Client: The target is SH3 domain-binding glutamic acid-rich-like protein 3 isoform X1, from Haliotis, though the sequence may be only one domain of it. The binder is a minibinder.

Target sequence: MSSEDAQIRVFVSSMSANSTTVNQQKNIEQVLEAKRVNFIKIDIASNSESKDEMRTIMGDEHGLAPQICNGNVYCGNYETFAEANEAGTLFDFLKLPNPNQEQS

Starting binder sequence: DSELDEIEREIKEVEKSVDKQKKPVIAMVEIYFSLLNIVEKNGGSGEVKKRLEEIGDRLDALEKFFNALDDIISELKKILKELKRAAQ

Folding the sequences together gives this model.
């Protein structure tokens, strides 16, 4: 798939033994799947270049997974993701077009 | 400057080496969670649970260690970029 289209990217870490982090990463995946949002997972543990890319997008040189981006635009971390999901504003958070009026 | 270019190549080689060294830690985290699941399903002795907790603590420390190595490499790259600009 061409990288020119907007693509939701979920940056994750496969090296975390912290159950909170692991559960947050799983929750993001489950919610995006349930909402039928196309996304890719990018593991920052196995590839430090991906970690640098995540931090550049965030504008935070100390950022850690999980983080959510739309292409090269930062959306937020788990906390803001969860808030948007509970508020029914997930597509706004992801910077995706709202479903059209015909969506049921 | 050829000296700065050589240092840049060295930093990239260190980065590549550090990334390779993460692979066994990632595998150990997977094993750790697999063992936690087995103990949760089938039960385990108090001694087994204590040993798993100790392994979890060591894996957390390893994660922090590799995060620190990544941060050092990132800072070295920033310093090198600034030195290359100053050498114009």

Every structure and every ranking here comes from computation, not from a laboratory measurement. The first mutation is Ile26 to Glu, in the binder's helix 1. What does Ile26 do before the change?

Consultant: Ile26 lies against the target's Ser14, Met15, Ala45 and Ser46. With Glu there, the design ranks worse, so the starting binder remains the running best. Glu26 hydrogen-bonds to Ser14 and to the backbone of Ser46, and nearby Lys22 and Val29 pick up contacts with Ala45 and Ser16. But contact with Met15 is gone, and the new acid sits near the target's Asp43. Probably a negative charge is a poor trade for a greasy side chain here.

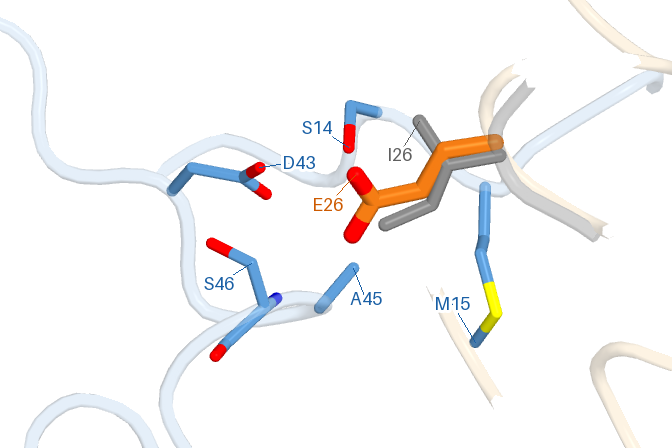
Close-up of the binder's Ile26 to Glu, old side chain gray, new one orange, with the target's Ser14, Met15, Asp43, Ala45 and Ser46 in blue. Each close-up shows one of several predicted models, with close polar atoms joined by dashes; a bond that most other predictions lack is treated as absent in the text.

Client: Next is Phe66 to Val, in helix 2. Phe66 rests on the target's Met15. Does a smaller hydrophobic side chain do the same job?

Consultant: It underperforms the running best in silico, and Phe66 stays. Val66 still touches Met15, and Glu63 gains a hydrogen bond to Ser13. Over on helix 1, however, Glu15 and Asp19 both lose hydrogen bonds to the side chain of Ser48. Val is smaller than Phe and has no aromatic ring, so it likely covers Met15 less well.

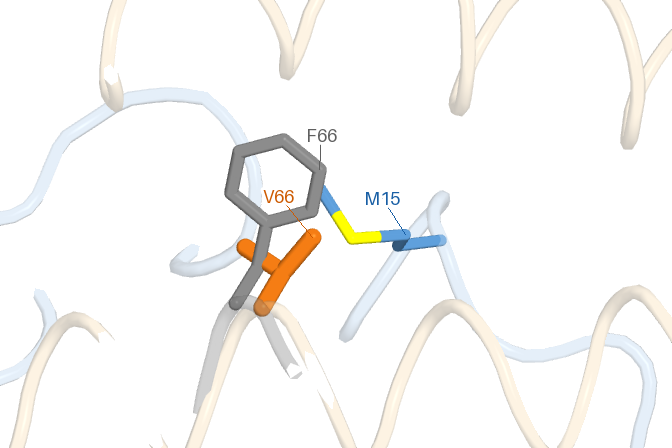
Close-up of the binder's Phe66 to Val beside the target's Met15.

Client: Now Phe33 to His, in helix 1. Phe33 sits against the target's Ala17 and Val22. What happens when that ring becomes polar?

Consultant: Predicted affinity is higher, and His33 joins the running best. The new side chain keeps its contacts with Ala17 and Val22 and adds a hydrogen bond to the backbone of Ser16. A plausible reading is that His suits this spot because it is both aromatic and polar, so it can touch the hydrophobic residues and still satisfy the loop's backbone.

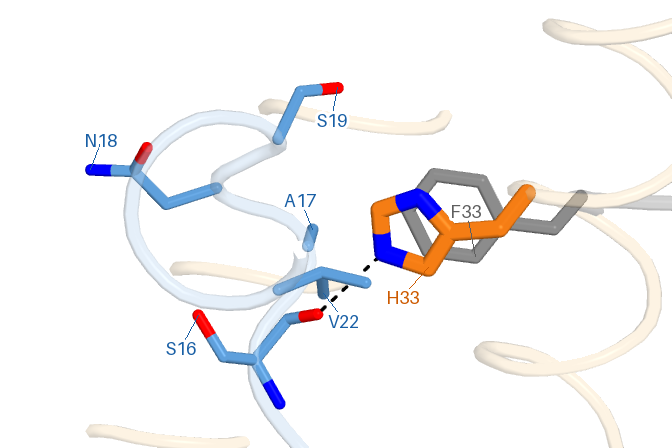
Close-up of the binder's Phe33 to His, with the target's Ser16, Ala17, Asn18, Ser19 and Val22.

Client: Asp60 to Ser, in helix 2, removes a charge. How much does Asp60 contribute beforehand?

Consultant: Very little, as it only grazes the target's Ala17. The mutant ranks level with the running best, which therefore keeps Asp60. Ser60 makes the same marginal contact. Ala17 carries no charge, so there is probably little for an acid to gain at this edge.

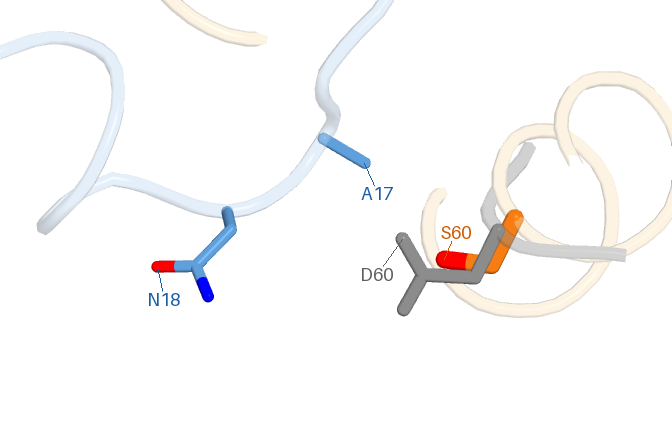
Close-up of the binder's Asp60 to Ser, near the target's Ala17 and Asn18.

Client: The next round makes three mutations together: Glu15 to Tyr and Tyr32 to Ile in helix 1, and Asn67 to His in helix 2. What are the old residues doing?

Consultant: Glu15 hydrogen-bonds to the target's Ser48 but lies close to two acids, Glu49 and Asp52. Tyr32 rests on Ala17, and Asn67 hydrogen-bonds to Lys51. The triple mutant ranks far worse and is dropped. Tyr15 does touch Ser48, and His67 keeps the Lys51 hydrogen bond while also reaching Leu64. Val29 and Asp60 gain contact with Ala17.

Against that, Ile32 no longer reaches the target, and Asp19, Lys22 and His33 each lose a hydrogen bond to its backbone. Those losses fit the drop, but the round can't say which mutation is responsible.

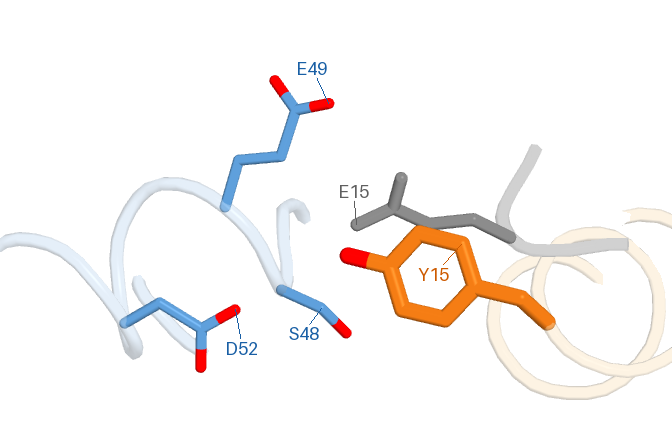
Close-up of the binder's Glu15 to Tyr, with the target's Ser48, Glu49 and Asp52.

Client: Glu30 to Lys, in helix 1, is a complete charge reversal. Does Glu30 touch the target at all?

Consultant: No, and neither does Lys30. The predictions put the mutant on a par with the running best, which is left unchanged. With no partner in reach, the sign of the charge at this position probably matters little to the interface.

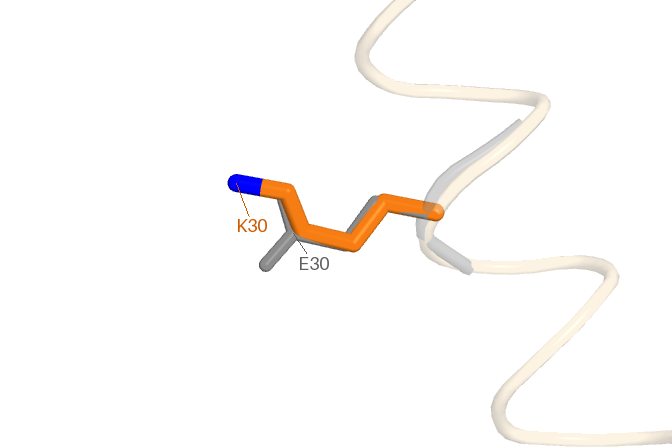
Close-up of the binder's Glu30 to Lys, with no target residue close enough to be drawn.

Client: Another triple follows: Val29 to Ile in helix 1, with Glu63 to Lys and Asp71 to Gly in helix 2. In the running best, Val29 and Glu63 both lie against Met15, and Asp71 forms a salt bridge with the target's Arg55. Can the interface absorb all three?

Consultant: The combination is expected to hurt badly, and it isn't carried forward. The model can't place this binder on the target with any confidence, so there are no new contacts to interpret. One likely contributor is Asp71 to Gly, since Gly has no side chain with which to pair with Arg55. The mutations arrive together, though, so the blame can't be divided.

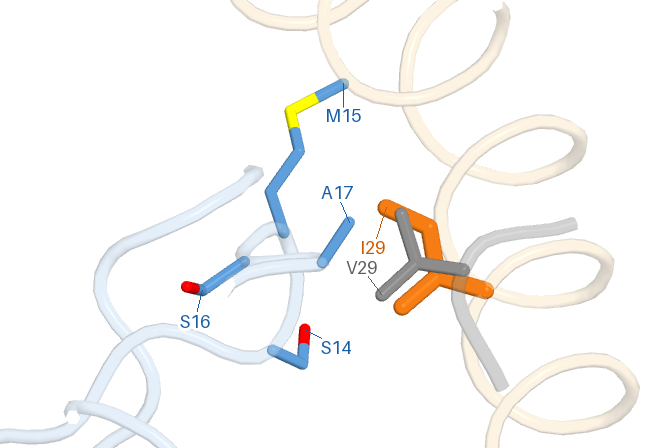
Close-up of the binder's Val29 to Ile, with the target's Ser14, Met15, Ser16 and Ala17.

Client: Three mutations in helix 1 come next: Glu15 to Arg, Lys22 to Leu and Tyr32 to Phe. Glu15 is the residue between Ser48 and the two acids, and Tyr32 is the one on Ala17. What about Lys22?

Consultant: Lys22 lies along Met15 and hydrogen-bonds to the backbone of Ala45. With all three changed, predicted affinity is much lower, and the running best stands. Again the binding pose is too uncertain to show what the new residues do. Leu22 could still offer a hydrophobic surface but can't make a side-chain hydrogen bond, which may be part of the problem. The round doesn't separate that from the other two changes.

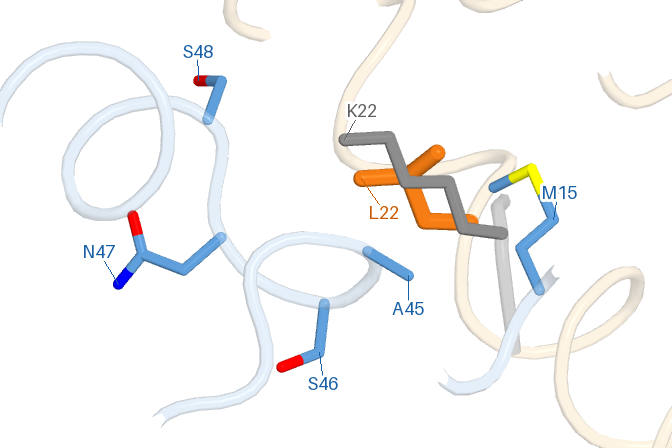
Close-up of the binder's Lys22 to Leu, with the target's Met15, Ala45, Ser46, Asn47 and Ser48.

Client: Lys22 changes again, this time to Asn, along with Leu36 to Ile in helix 1 and Leu59 to Ile in helix 2. Are the two Leu residues important contacts?

Consultant: Both are marginal: Leu36 skims the target's Ser19, and Leu59 skims Ala17. This trio also ranks far worse than the running best, and Lys22, Leu36 and Leu59 are all retained. No trustworthy pose emerges, so the new contacts are unknown. Asn is much shorter than Lys, so it may fail to span Met15 and Ala45 as Lys22 does, but that remains a guess while the mutations are bundled.

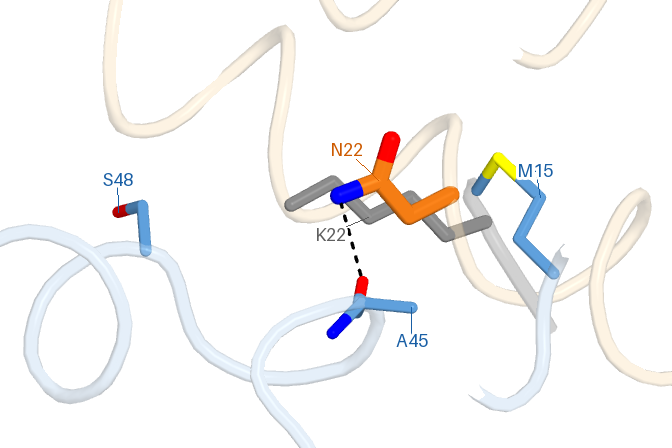
Close-up of the binder's Lys22 to Asn, with the target's Met15, Ala45 and Ser48.

Client: Glu63 to Gln, in helix 2, is a single mutation. Glu63 sits on Met15. Does its charge count for anything?

Consultant: Apparently not much. The two versions are predicted to be equivalent, and the running best keeps Glu63. Gln63 holds the same contact with Met15. The two side chains are nearly the same size, and Met15 is uncharged, which probably explains why they are interchangeable.

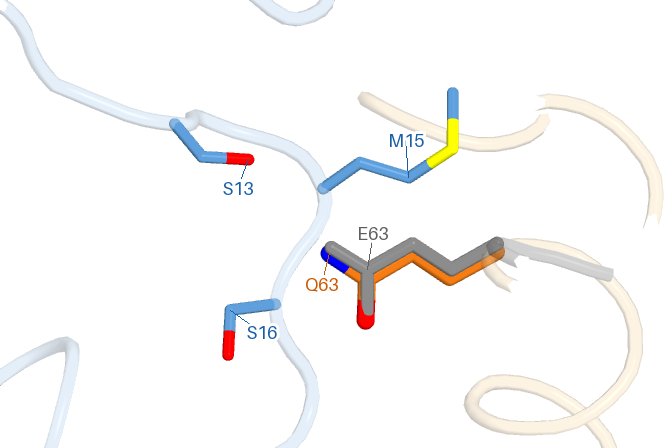
Close-up of the binder's Glu63 to Gln, with the target's Ser13, Met15 and Ser16.

Client: Back to Phe66, now to Met. Unlike Val, Met is long and flexible. Is that enough to replace the ring on Met15?

Consultant: It ranks far worse, a bigger fall than Val gives, and Phe66 is kept. Met66 still touches Met15, but Glu15 loses its hydrogen bond to Ser48, and Asp19 loses the one to that residue's backbone. Val and Met are both hydrophobic, and both keep the direct contact. What they share is the lack of an aromatic ring, so the ring itself is probably what matters. The contacts don't explain why Met fares worse than Val.

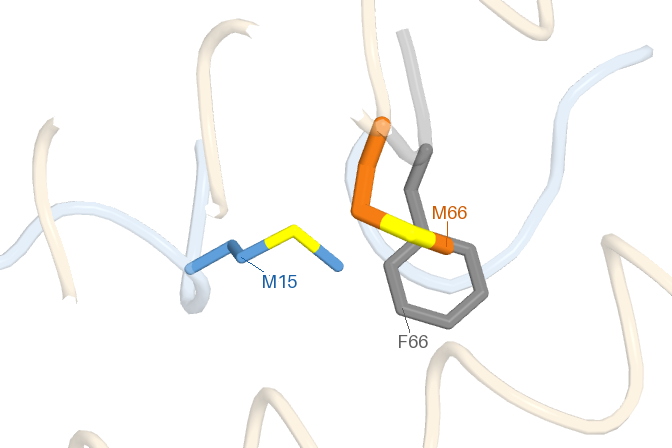
Close-up of the binder's Phe66 to Met beside the target's Met15.

Client: His33 to Asn tests the residue already carried in the running best. His33 hydrogen-bonds to the backbone of Ser16 and touches Ala17 and Val22. Can Asn do both?

Consultant: Only half of it. The mutant underperforms in silico, and His33 remains. Asn33 keeps the hydrogen bond to Ser16 but loses contact with Ala17 and Val22. Asn is smaller and not aromatic, so the hydrogen bond alone seems insufficient at this position.

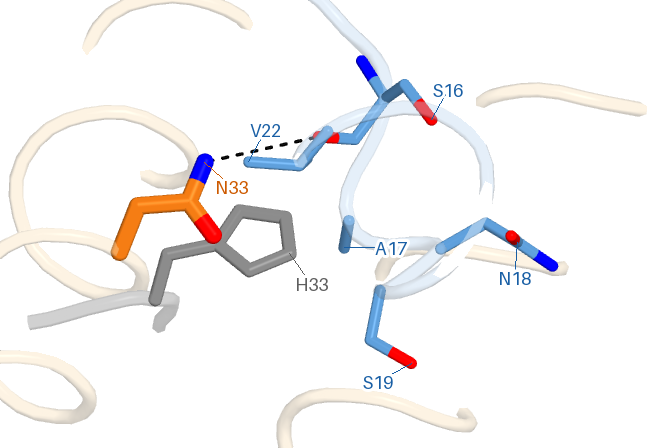
Close-up of the binder's His33 to Asn, with the target's Ser16, Ala17, Asn18, Ser19 and Val22.

Client: Three changes in helix 2 now: Asn67 to Gln, Asp70 to Arg and Ser74 to Ala. Asn67 hydrogen-bonds to Lys51. What do the other two do?

Consultant: Asp70 forms a salt bridge with that same Lys51, while Ser74 has only a glancing contact with the target's Asp52. The triple mutant is predicted to bind far less well, and none of it is adopted. Its pose is too unsure to read. Arg70 would put a positive charge where an acid had been pairing with Lys51, a likely source of trouble, though the round doesn't isolate it.

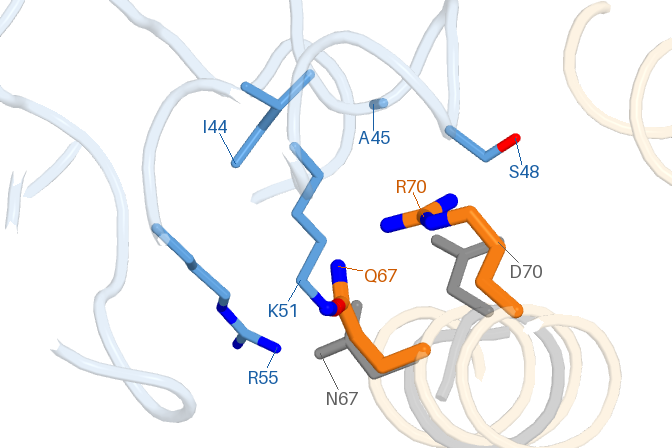
Close-up of the binder's Asp70 to Arg and Asn67 to Gln, with the target's Ile44, Ala45, Ser48, Lys51 and Arg55.

Client: The next set is His33 to Leu in helix 1, with Asp60 to Arg and Lys78 to Asn in helix 2. His33 and Asp60 are familiar by now. What does Lys78 hold?

Consultant: A salt bridge with the target's Glu61. As a set, the three changes neither help nor hurt, and the running best is unchanged. Leu33 keeps Val22 but loses Ala17 and the hydrogen bond to Ser16. Asn78 drops away from the target. In return, Arg60 touches Ala17 and hydrogen-bonds to its backbone, and Ser74 hydrogen-bonds to Asp52. Gains and losses may simply offset one another.

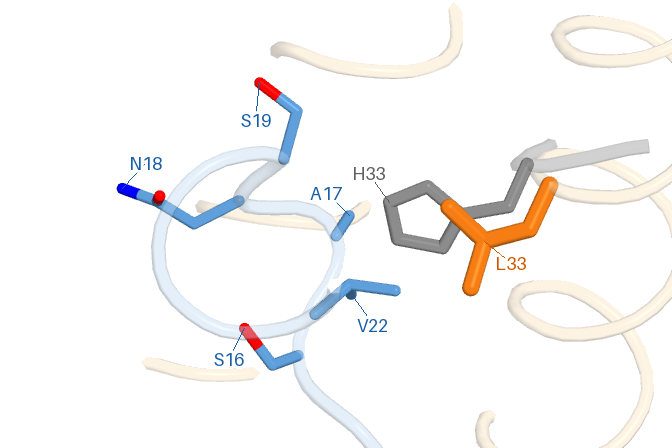
Close-up of the binder's His33 to Leu, with the target's Ser16, Ala17, Asn18, Ser19 and Val22.

Client: Three more in helix 1: Lys23 to Gln, Val25 to Thr and Val39 to Ala. Which of these face the target?

Consultant: Only Val25, which sits on Met15; Lys23 and Val39 make no lasting contact. The trio outperforms the running best and replaces it, so Gln23, Thr25 and Ala39 now travel with His33. Thr25 still touches Met15, Gln23 just reaches Ser46, and Ala39 stays clear of the target. These contacts are too similar to account for the gain, and no single mutation can claim it.

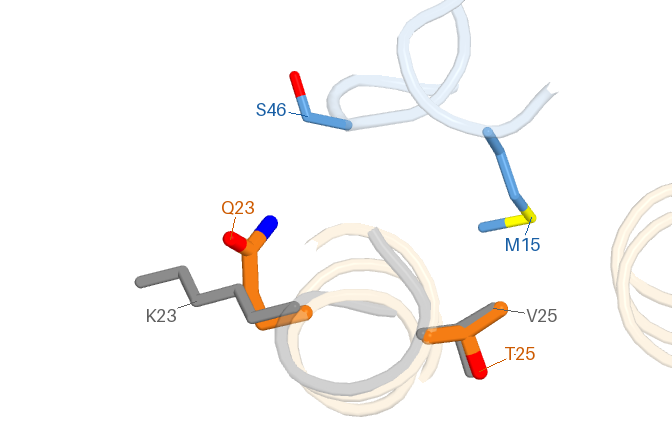
Close-up of the binder's Val25 to Thr and Lys23 to Gln, with the target's Met15 and Ser46.

Client: Glu15 returns, now to Ala, together with Leu35 to Ser and Asn42 to Leu, all in helix 1. Glu15 still has Ser48 on one side and Glu49 and Asp52 nearby. Do the other two touch the target?

Consultant: Neither does, before or after. This set ranks better, and Ala15, Ser35 and Leu42 enter the running best. Ala15 has only a faint contact with Ser48, while Asp19 gains a hydrogen bond to the Ser48 side chain and settles against it. Removing an acid from beside Glu49 and Asp52 may ease repulsion. That can't be the whole story, because the sets with Tyr15 and Arg15 also remove it and rank far worse, and here too the credit is shared.

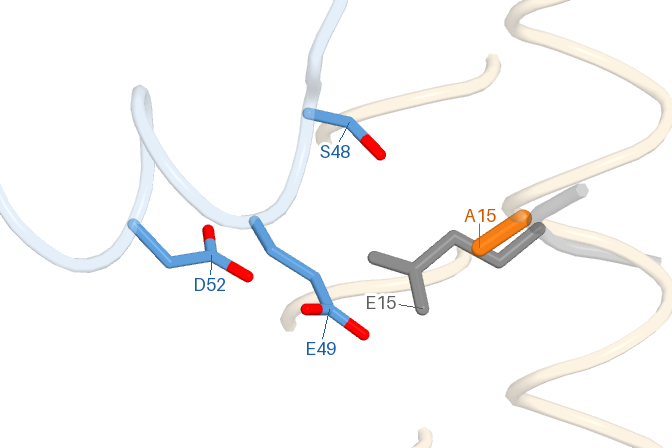
Close-up of the binder's Glu15 to Ala, with the target's Ser48, Glu49 and Asp52.

Client: In helix 2, Lys78 to Arg comes with Leu80 to His and Lys84 to Arg. Lys78 pairs with Glu61, and the other two touch nothing. Does Arg improve the pairing?

Consultant: The set ranks no differently from the running best, which keeps Lys78, Leu80 and Lys84. Arg78 forms the same salt bridge with Glu61, Ser74 gains a hydrogen bond to Asp52, and His80 and Arg84 stay out of contact. Lys and Arg carry the same charge, which probably makes them equivalent here.

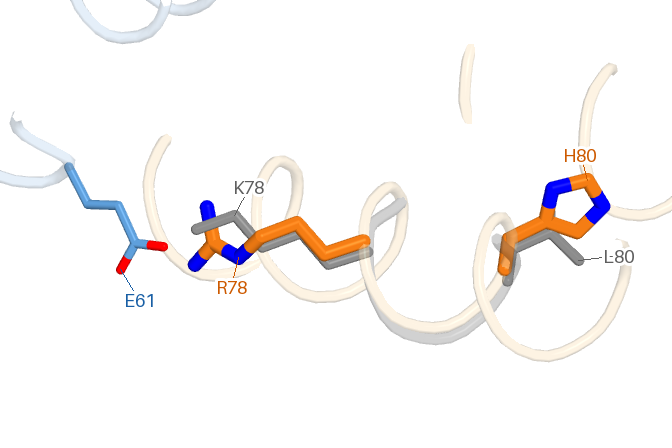
Close-up of the binder's Lys78 to Arg and Leu80 to His, near the target's Glu61.

Client: Which design finishes as the overall best, and what does this target want from a binder?

Consultant: The best is the version with Ala15, Gln23, Thr25, His33, Ser35, Ala39 and Leu42, predicted to rank far better than the start.

Final binder sequence: DSELDEIEREIKEVAKSVDKQKQPTIAMVEIYHSSLNIAEKLGGSGEVKKRLEEIGDRLDALEKFFNALDDIISELKKILKELKRAAQ

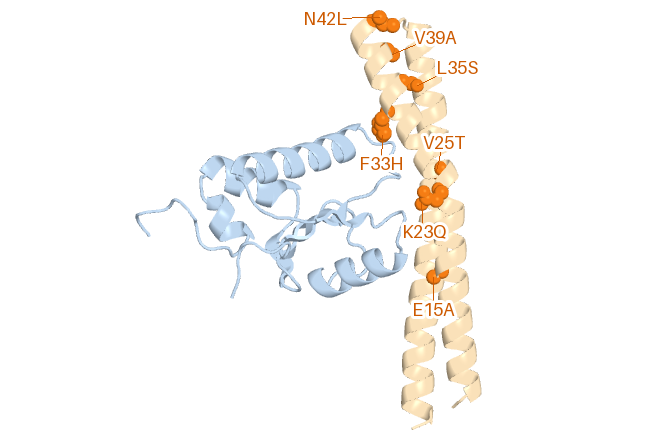
The whole final complex, target pale blue and binder pale orange, with the side chains that differ from the start as orange spheres.

Consultant: The predictions favor a hydrophobic, partly aromatic surface around the target's Met15. Position 66 wants Phe, since Val and Met both rank worse alone. Position 26 wants a hydrophobic residue such as Ile, not an acid near Asp43. Position 33 favors His, which combines ring contact with a hydrogen bond to the Ser16 backbone; Asn keeps only the latter and ranks worse.

Around that core, charge should complement the target. Asp70 and Asp71 face Lys51 and Arg55, and Lys22 reaches the Ala45 backbone. Sets that alter these residues rank far worse, though no single change is proven to be at fault. Asp19 appears well matched to Ser48 but is never mutated. At position 15, small and neutral Ala looks preferable to Glu beside Glu49 and Asp52, with the credit shared.

Other positions are forgiving. Glu or Gln serves at 63, Asp or Ser at 60, and a positive charge at 78 seems useful but not essential. The things to avoid are an acid at 26, the loss of the ring at 66, and several simultaneous changes to contact residues, which often cost the predicted pose altogether.